The target was a bacterial aldo/keto reductase.

Target sequence: MKFTTLNNGVQMPILGFGVYQMQDLKECQEAVLGALQTGYRLIDTAAAYENETAVGAAIQQSGIARDELFITTKLWVQDAGYEKARSAFLRALDRLKLDYLDLYLIHQPYSDVHGAWRAMEELYDEGLIKAIGVSNFAPDD

Starting binder sequence: GDFSFVVDEDDDYYFVVYVVVVRGKDEDGDRFKFQVDVVVNVFNKKDGSSISAVFPIDDLEEAIEFAEALLRLR

Here is the predicted structure of the unmutated complex.
């Protein structure tokens, strides 16, 4: 499996499996488990996809060691802001049943990006997020 | 702002290229440094899943060629 190295030394798999608009949770769980069994190690979701619980269930079902996985999710625009971002992050961890994220992204930069970024920097310093960033993916916008 | 765009689509798939800005701390761990990556995605319209490939920004032309090559196979 090939990796790119982030600027803090974190190894990120080049290939990933995403669950954009997989709204049926059972189908999402089965798809993610299938991707993991095929050899994918990066799974990409977002709070806005409303399927983090299915991703978390597939991860647990896979039996793959947590440190072999790269799990990405994204902060929704309505939860941006210093106070709201930490709460949203903790809810995402709970839905995923994880103790940390490999990459946490601000999903779209239309809200209190500065506040959200400050909260994410603190979570990074606490060891709960291995890399933070901003995504500008918006094919439906 | 608008660093994403649809490259093409057919009845079953979208092909999208976009940019992700990712930051980690520098080698001393004291401040966040800027890193930009290009992501090529193939979205499956039937189930909403996707497959992605990540390229460094210096390889943007390679990322675009990769997306165009996938389109020719469809």
């Amino acid at each position: 499996m090939k990796f790119t190295t982030l600027n803090n030394g974190v190894q990120m798999p080049i290939l990933g499996f995403g669950v954009y608009q997989m709204q049926d949770l059972k189908e999402c769980q089965e798809a993610v488990l299938g991707a993991l069994q095929t050899g994918y190690r990066l799974i990409d979701t977002a709070a806005a996809y409303e399927n983090e619980t299915a991703v978390g269930a597939a991860i647990q079902q896979s039996g793959i060691a947590r440190d072999e996985l790269f799990i990405t999710t994204k902060l929704w625009v309505q939860d941006a802001g210093y106070e709201k971002a930490r709460s949203a992050f903790l809810r995402a961890l709970d839905r995923l049943k994880l103790d940390y994220l490999d990459l946490y992204l601000i999903h779209q930069p239309y809200s209190d990006v500065h506040g959200a970024w400050r909260a994410m920097e603190e979570l990074y310093d606490e060891g709960l997020i291995k890399a933070i960033g901003v995504s500008n993916f918006a094919p439906d916008d | 702002g608008d660093f994403s765009f649809v490259v093409d689509e057919d009845d079953d798939y979208y092909f999208v290229v976009y940019v992700v800005v990712v930051r980690g701390k520098d080698e001393d761990g004291d401040r966040f440094k800027f890193q930009v990556d290009v992501v090529v995605n193939v979205f499956n319209k039937k189930d909403g899943s996707s497959i992605s490939a990540v390229f460094p920004i210096d390889d943007l032309e390679e990322a675009i060629e990769f997306a165009e090559a996938l389109l020719r196979l469809r």

All structures, and all calls on how a mutation affected binding, were computed rather than measured.

F3L/G24N/D26I/A53T was predicted to diminish binding. In the starting binder, loop residue F3 had rested on the target's N136, and the backbone of G24 in strand 2 had hydrogen-bonded to the target's N7. Binder residues D26 and A53 had made little contact. The variant could not be placed reliably on the target, leaving the cause unclear.

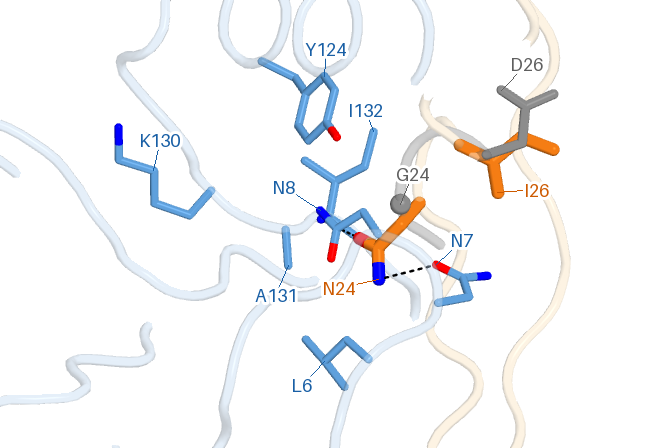
G24N and D26I near target N7, N8 and Y124, with old side chains gray, new ones orange and target residues blue. Here and below, any dashes link polar atoms that lie close in one sampled model; the description keeps to bonds found in a majority of the models.

S49G, in strand 4, came out behind the starting template in the prediction. The serine had lain against the target's F17, and the variant had no dependable pose. Glycine removes a side chain and loosens a backbone, but whether either mattered was unresolved.

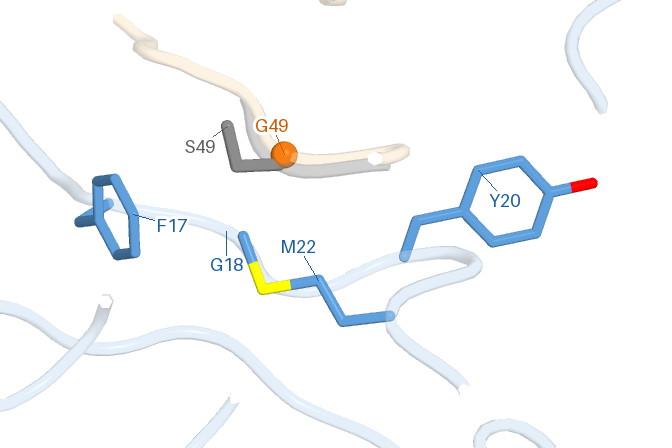
S49G beside target F17, G18, Y20 and M22.

K25I/F43E was predicted to be harmful, and its placement was uncertain. Binder K25, in strand 2, had formed a salt bridge with the target's D125, besides packing and a backbone hydrogen bond with its Y124. Binder F43, in strand 3, had touched the target's aromatic Y20 and F137. Losing the positive charge or putting an acid among those rings could each have been costly.

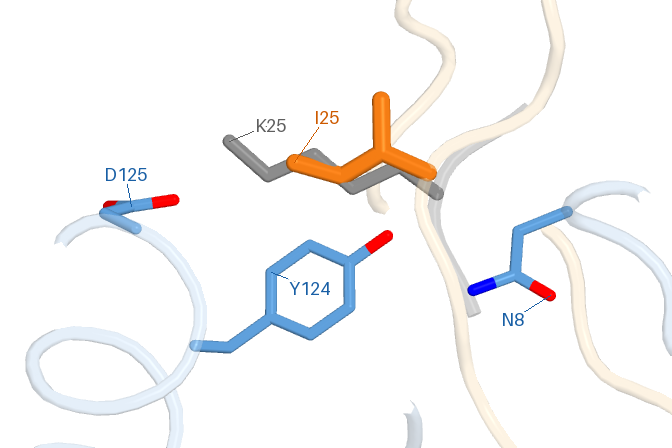
K25I beside target N8, Y124 and D125.

E27I/D37L was predicted to boost binding and became the template. Loop position 27 made no lasting contact with either side chain. In strand 3, D37 had grazed the target's L6, and leucine also brushed its M12. Binder Q35 gained a hydrogen bond to the target's T5 backbone, while K25 lost its hold on target Y124. These small shifts explained little, though shedding an acid near nonpolar residues may have helped.

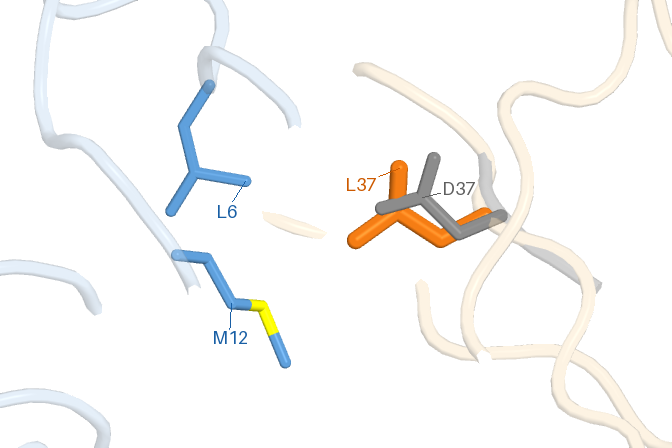
D37L beside target L6 and M12.

S50W/V54F was predicted to bind more weakly than the template. Both strand 4 positions kept their backbone hydrogen bonds, to the target's G18 and I14. The tryptophan added packing on target G18, V19, Y20, D44 and Y49 and a hydrogen bond to D44, and the phenylalanine reached target M12 and L42. However, binder G48 lost its backbone bond to target Q21, so the extra bulk may have disturbed the strand pairing.

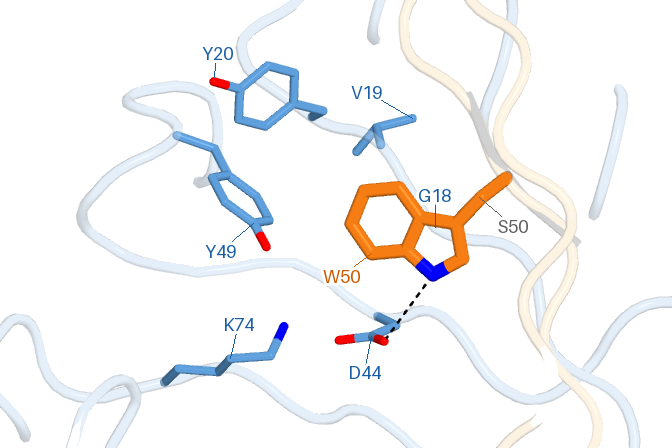
S50W among target G18, V19, Y20, D44, Y49 and K74.

R23L/R31S was predicted to be harmless but no improvement, and the template stayed. In strand 2, leucine kept R23's packing on target W117 and backbone bond to I132, but lost its packing on Y124 and I132 and its salt bridge to D125. The loop mutation R31S removed a salt bridge to target E121. Binder K25 picked up target Y124 and D125, perhaps compensating.

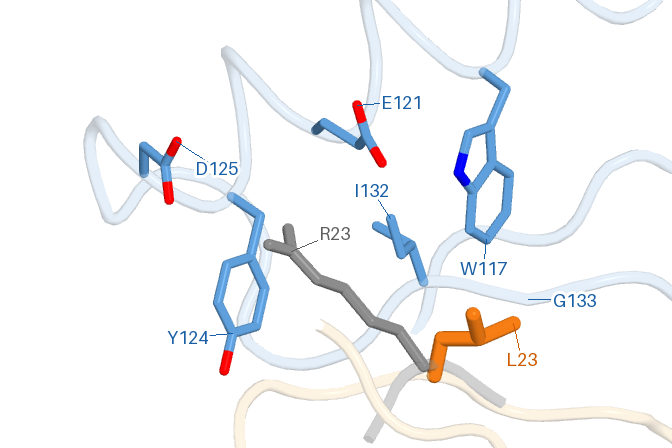
R23L near target W117, E121, Y124, D125 and I132.

With F32W/V54T, the binder was predicted to bind more tightly, and both mutations were carried forward. In strand 3, F32 had only skimmed the target's E121, whereas the larger tryptophan covered E121, Y124 and I132. Binder T54 kept the backbone bond to target I14, added one to T4 and packed on M12. Binder K25 also engaged target Y124 and D125. Either mutation could have supplied the gain.

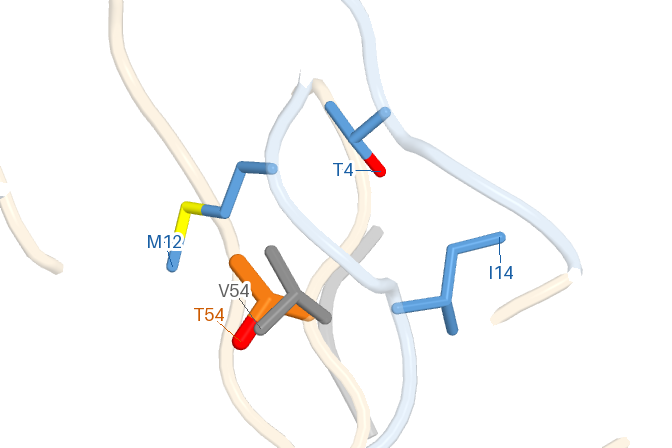
V54T beside target T4, M12 and I14.

G24K/K33L/A53L/F55Y fell far behind the template in the prediction. All four binder positions had been marginal contacts. Now K24 lay on target L6, N8 and A131 and hydrogen-bonded to N7, L33 met target N7, L53 met target I14 and L15, and Y55 met target I14. The added contacts did not explain the loss, though crowding or a partly buried lysine was possible.

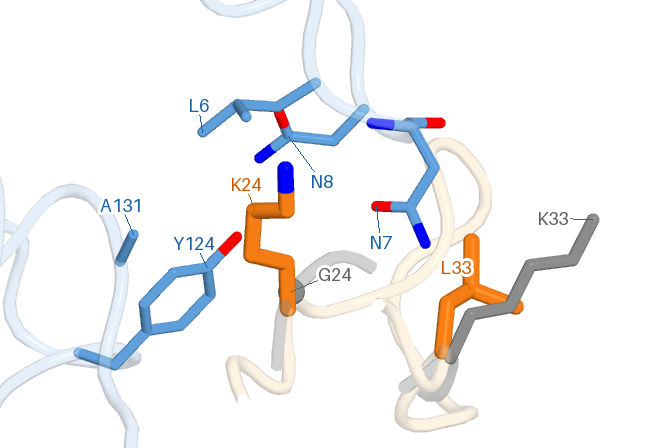
G24K and K33L near target L6, N7, N8, Y124 and A131.

V21P alone was predicted to be helpful, and it entered the template. This strand 2 position kept its backbone hydrogen bond with the target's V134 and began to pack against that residue too. Proline cannot donate a backbone hydrogen bond, but its carbonyl can accept one. Its ring probably added a snug contact and stiffened the strand.

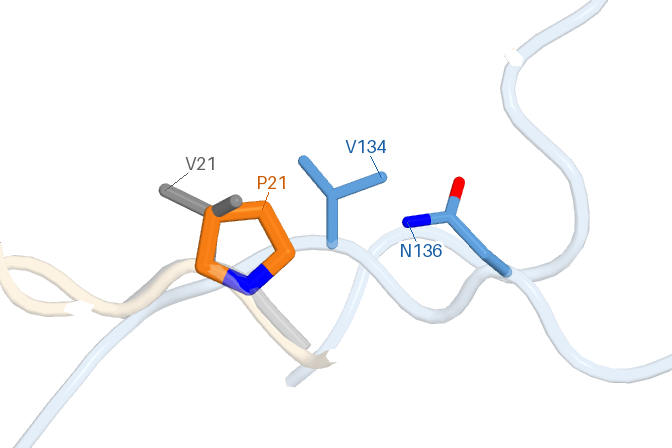
V21P beside target V134 and N136.

The prediction for A53S, in strand 4, was weaker binding. Alanine and serine both just grazed the target's I14 and L15, so the contacts offered no explanation. A hydroxyl may have been unwelcome beside those nonpolar side chains.

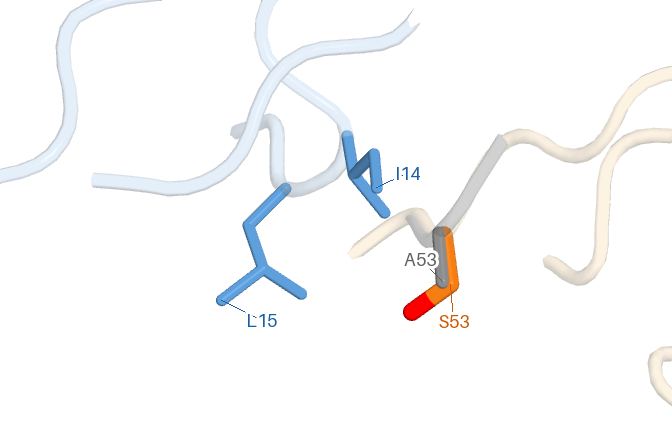
A53S beside target I14 and L15.

V36Y/S49G left predicted binding about level and was not kept. Position 36, in strand 3, stayed clear of the target. Binder G49 traded serine's packing on target F17 for a backbone bond with Y20. Elsewhere, binder P56 gained target L6 as L37 lost it, and T54 lost its bond to target T4. Glycine's earlier predicted cost thus seemed to depend on the surrounding sequence.

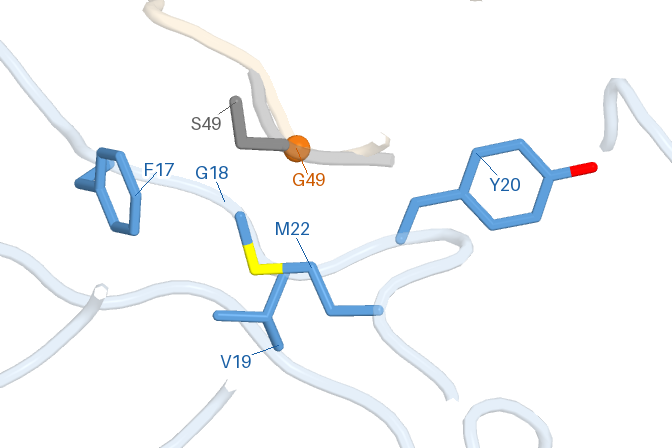
S49G beside target F17, G18, V19, Y20 and M22.

K25R/F43P was predicted to diminish binding sharply. Arginine kept the charge but lost the target's Y124 and D125, merely brushing N8, and proline gave up the aromatic packing on target Y20 and F137. The whole binder shifted, and its P21 parted from target V134. A proline distorting strand 3 was plausible, but the two mutations were not separated.

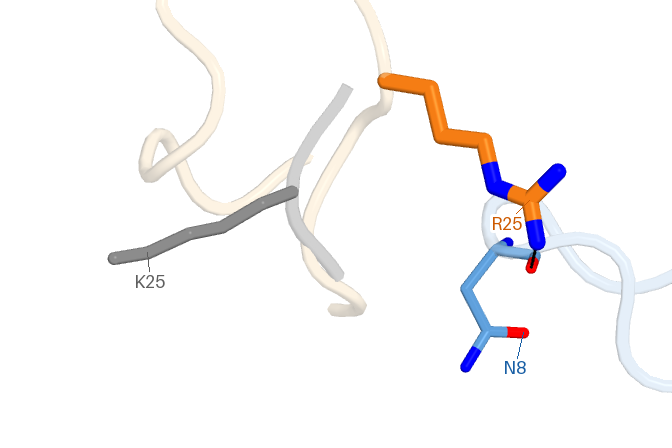
K25R near target N8, with the old binder laid onto the new pose.

P21D/F55I was predicted to bind much more weakly. Aspartate kept the backbone bond to target V134 but lost proline's packing there. In strand 4, I55 rested on target I14, where F55 had skimmed T4, and binder L37 left target L6. Placing a charge against a valine may have hurt, though the isoleucine could have contributed.

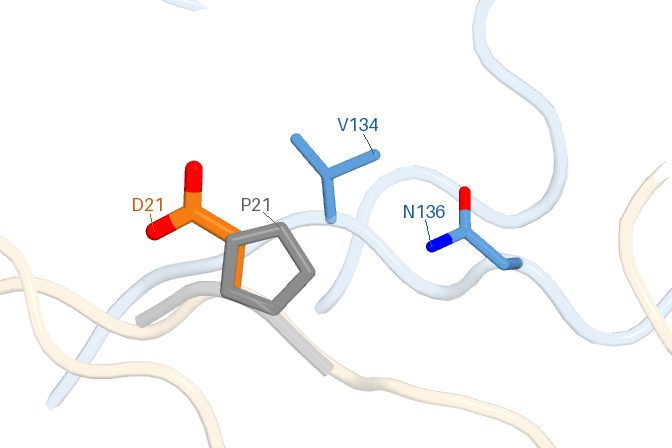
P21D beside target V134 and N136.

K25D was predicted to be harmful by itself. Aspartate preserved the packing and backbone bond with the target's Y124 and even added a hydrogen bond to it, but the salt bridge to target D125 disappeared. Replacing that attraction with two neighbouring negative charges was the likely cost.

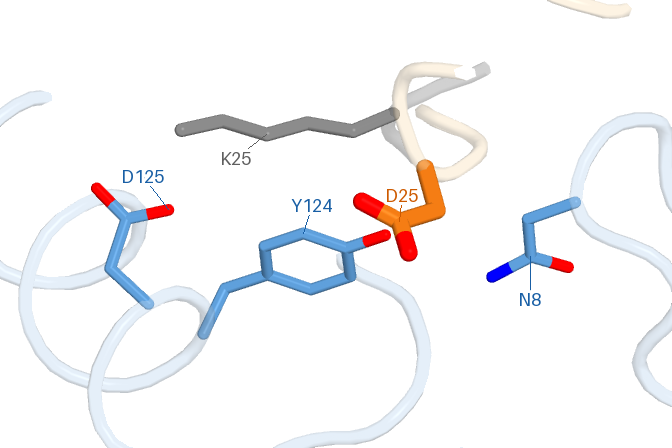
K25D near target N8, Y124 and D125.

Q35V/S49L came out far behind in the prediction. In strand 3, valine still touched the target's N7 but lost glutamine's hydrogen bond to that residue's backbone and its packing on L6. Leucine extended position 49 from target F17 to V19, M22 and A31, while binder T54 and P56 let go of target T4. The lost polar anchor or the added bulk could have been responsible.

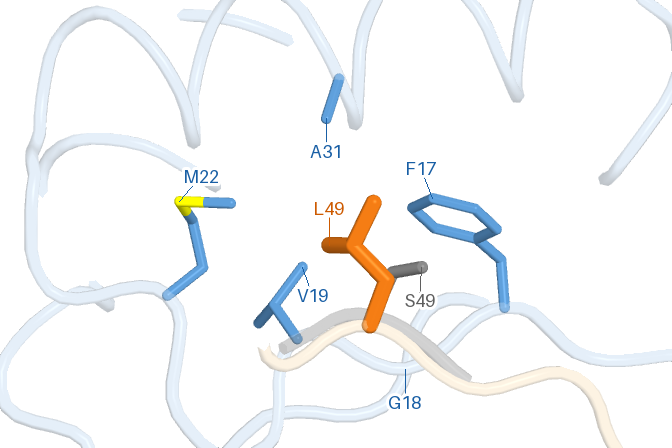
S49L among target F17, G18, V19, M22 and A31.

For K25M/L37A, a large drop in binding was predicted, with no trustworthy pose. Methionine could not replace lysine's salt bridge to target D125, and alanine shortened a side chain that had packed on target L6. Both losses may have counted.

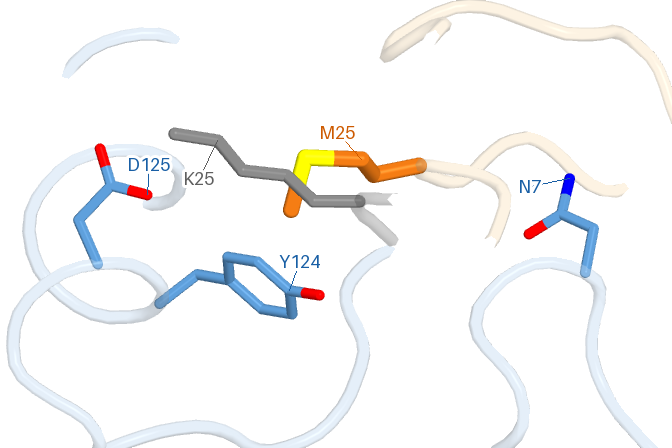
K25M near target N7, Y124 and D125.

K25L/W32K was predicted to bind more weakly. Leucine retained the contacts with target Y124 but not the salt bridge to D125, and K32 lost all of tryptophan's packing on target E121, Y124 and I132. Binder R31 took over target D125 and F34 reached target W117, apparently without making up the difference.

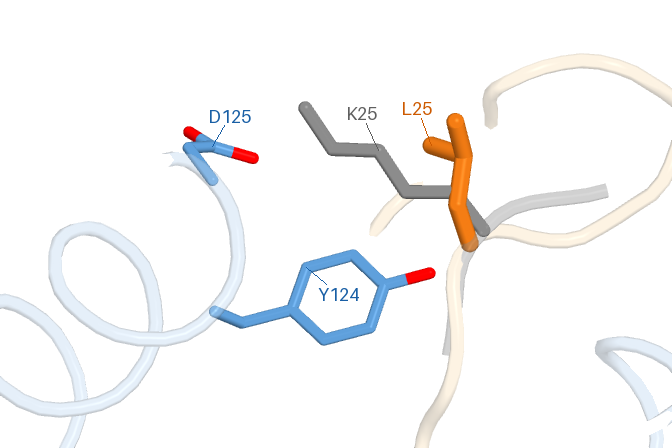
K25L beside target Y124 and D125.

V22I/G24V/D30G/S52F came out ahead in the prediction and became the template. In strand 2, two faint contacts firmed up: I22 packed on target L6 and G133, and V24 on target N7, N8, Y124 and A131. In strand 4, F52 kept serine's backbone bond to target G16 and added packing on G16, F17, L42 and D44. Loop position 30 remained out of contact, while binder I27 gained a backbone bond to target N7. Better nonpolar filling probably outweighed a few lost contacts, though no mutation was isolated.

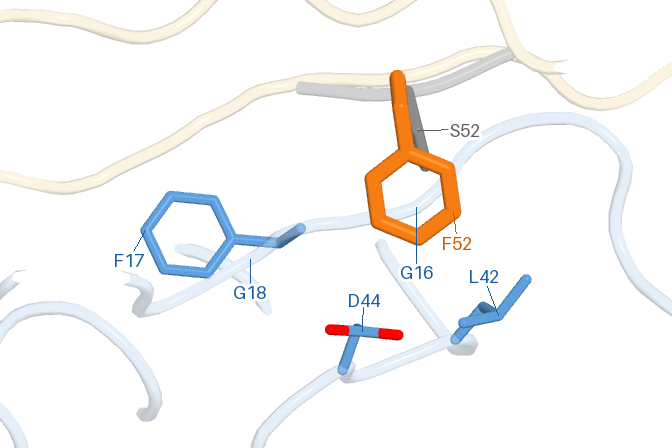
S52F among target G16, F17, G18, L42 and D44.

That variant was the best overall, predicted to bind far more tightly than the start, with a confidently modelled interface. It carried V21P/V22I/G24V/E27I/D30G/F32W/D37L/S52F/V54T.

Final binder sequence: GDFSFVVDEDDDYYFVVYVVPIRVKDIDGGRWKFQVLVVVNVFNKKDGSSIFATFPIDDLEEAIEFAEALLRLR

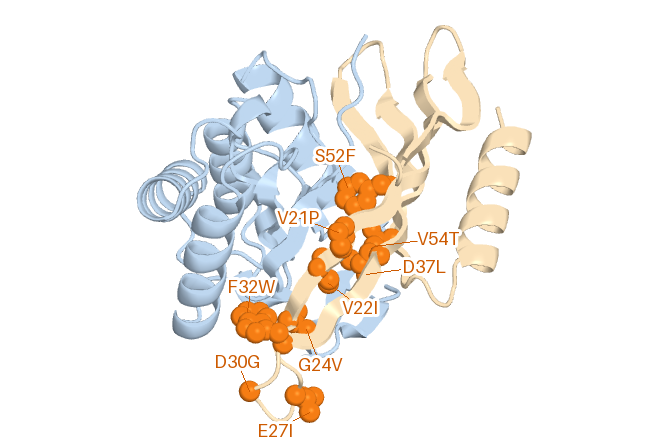
The final complex, with the target pale blue, the binder pale orange and side chains that differ from the start as orange spheres.

Overall, the predictions favored a binder that paired backbones with two stretches of the target: binder positions 21 and 23 with target V134 and I132, and binder positions 48, 50, 52 and 54 with the target's I14 to Q21 segment. Proline at binder position 21 was the only gain traced to a single mutation. Lysine was preferred at 25, facing target D125, and every variant that replaced it fell behind.

With less certainty, since these changed in groups, the predictions favored aromatic rings at binder positions 32 (on target Y124 and I132), 43 (on target Y20 and F137) and 52 (on target F17 and L42). They also favored branched nonpolar side chains at 22, 24 and 37, glutamine at 35 to bond with target N7, threonine at 54, and small residues at 49, 50 and 53. The clearest things to avoid were an acid at 25 and serine in place of alanine at 53. Variants with charges at 21, 24, 32 or 43, proline at 43, or paired large rings at 50 and 54 were also disfavored, even when they made more contacts.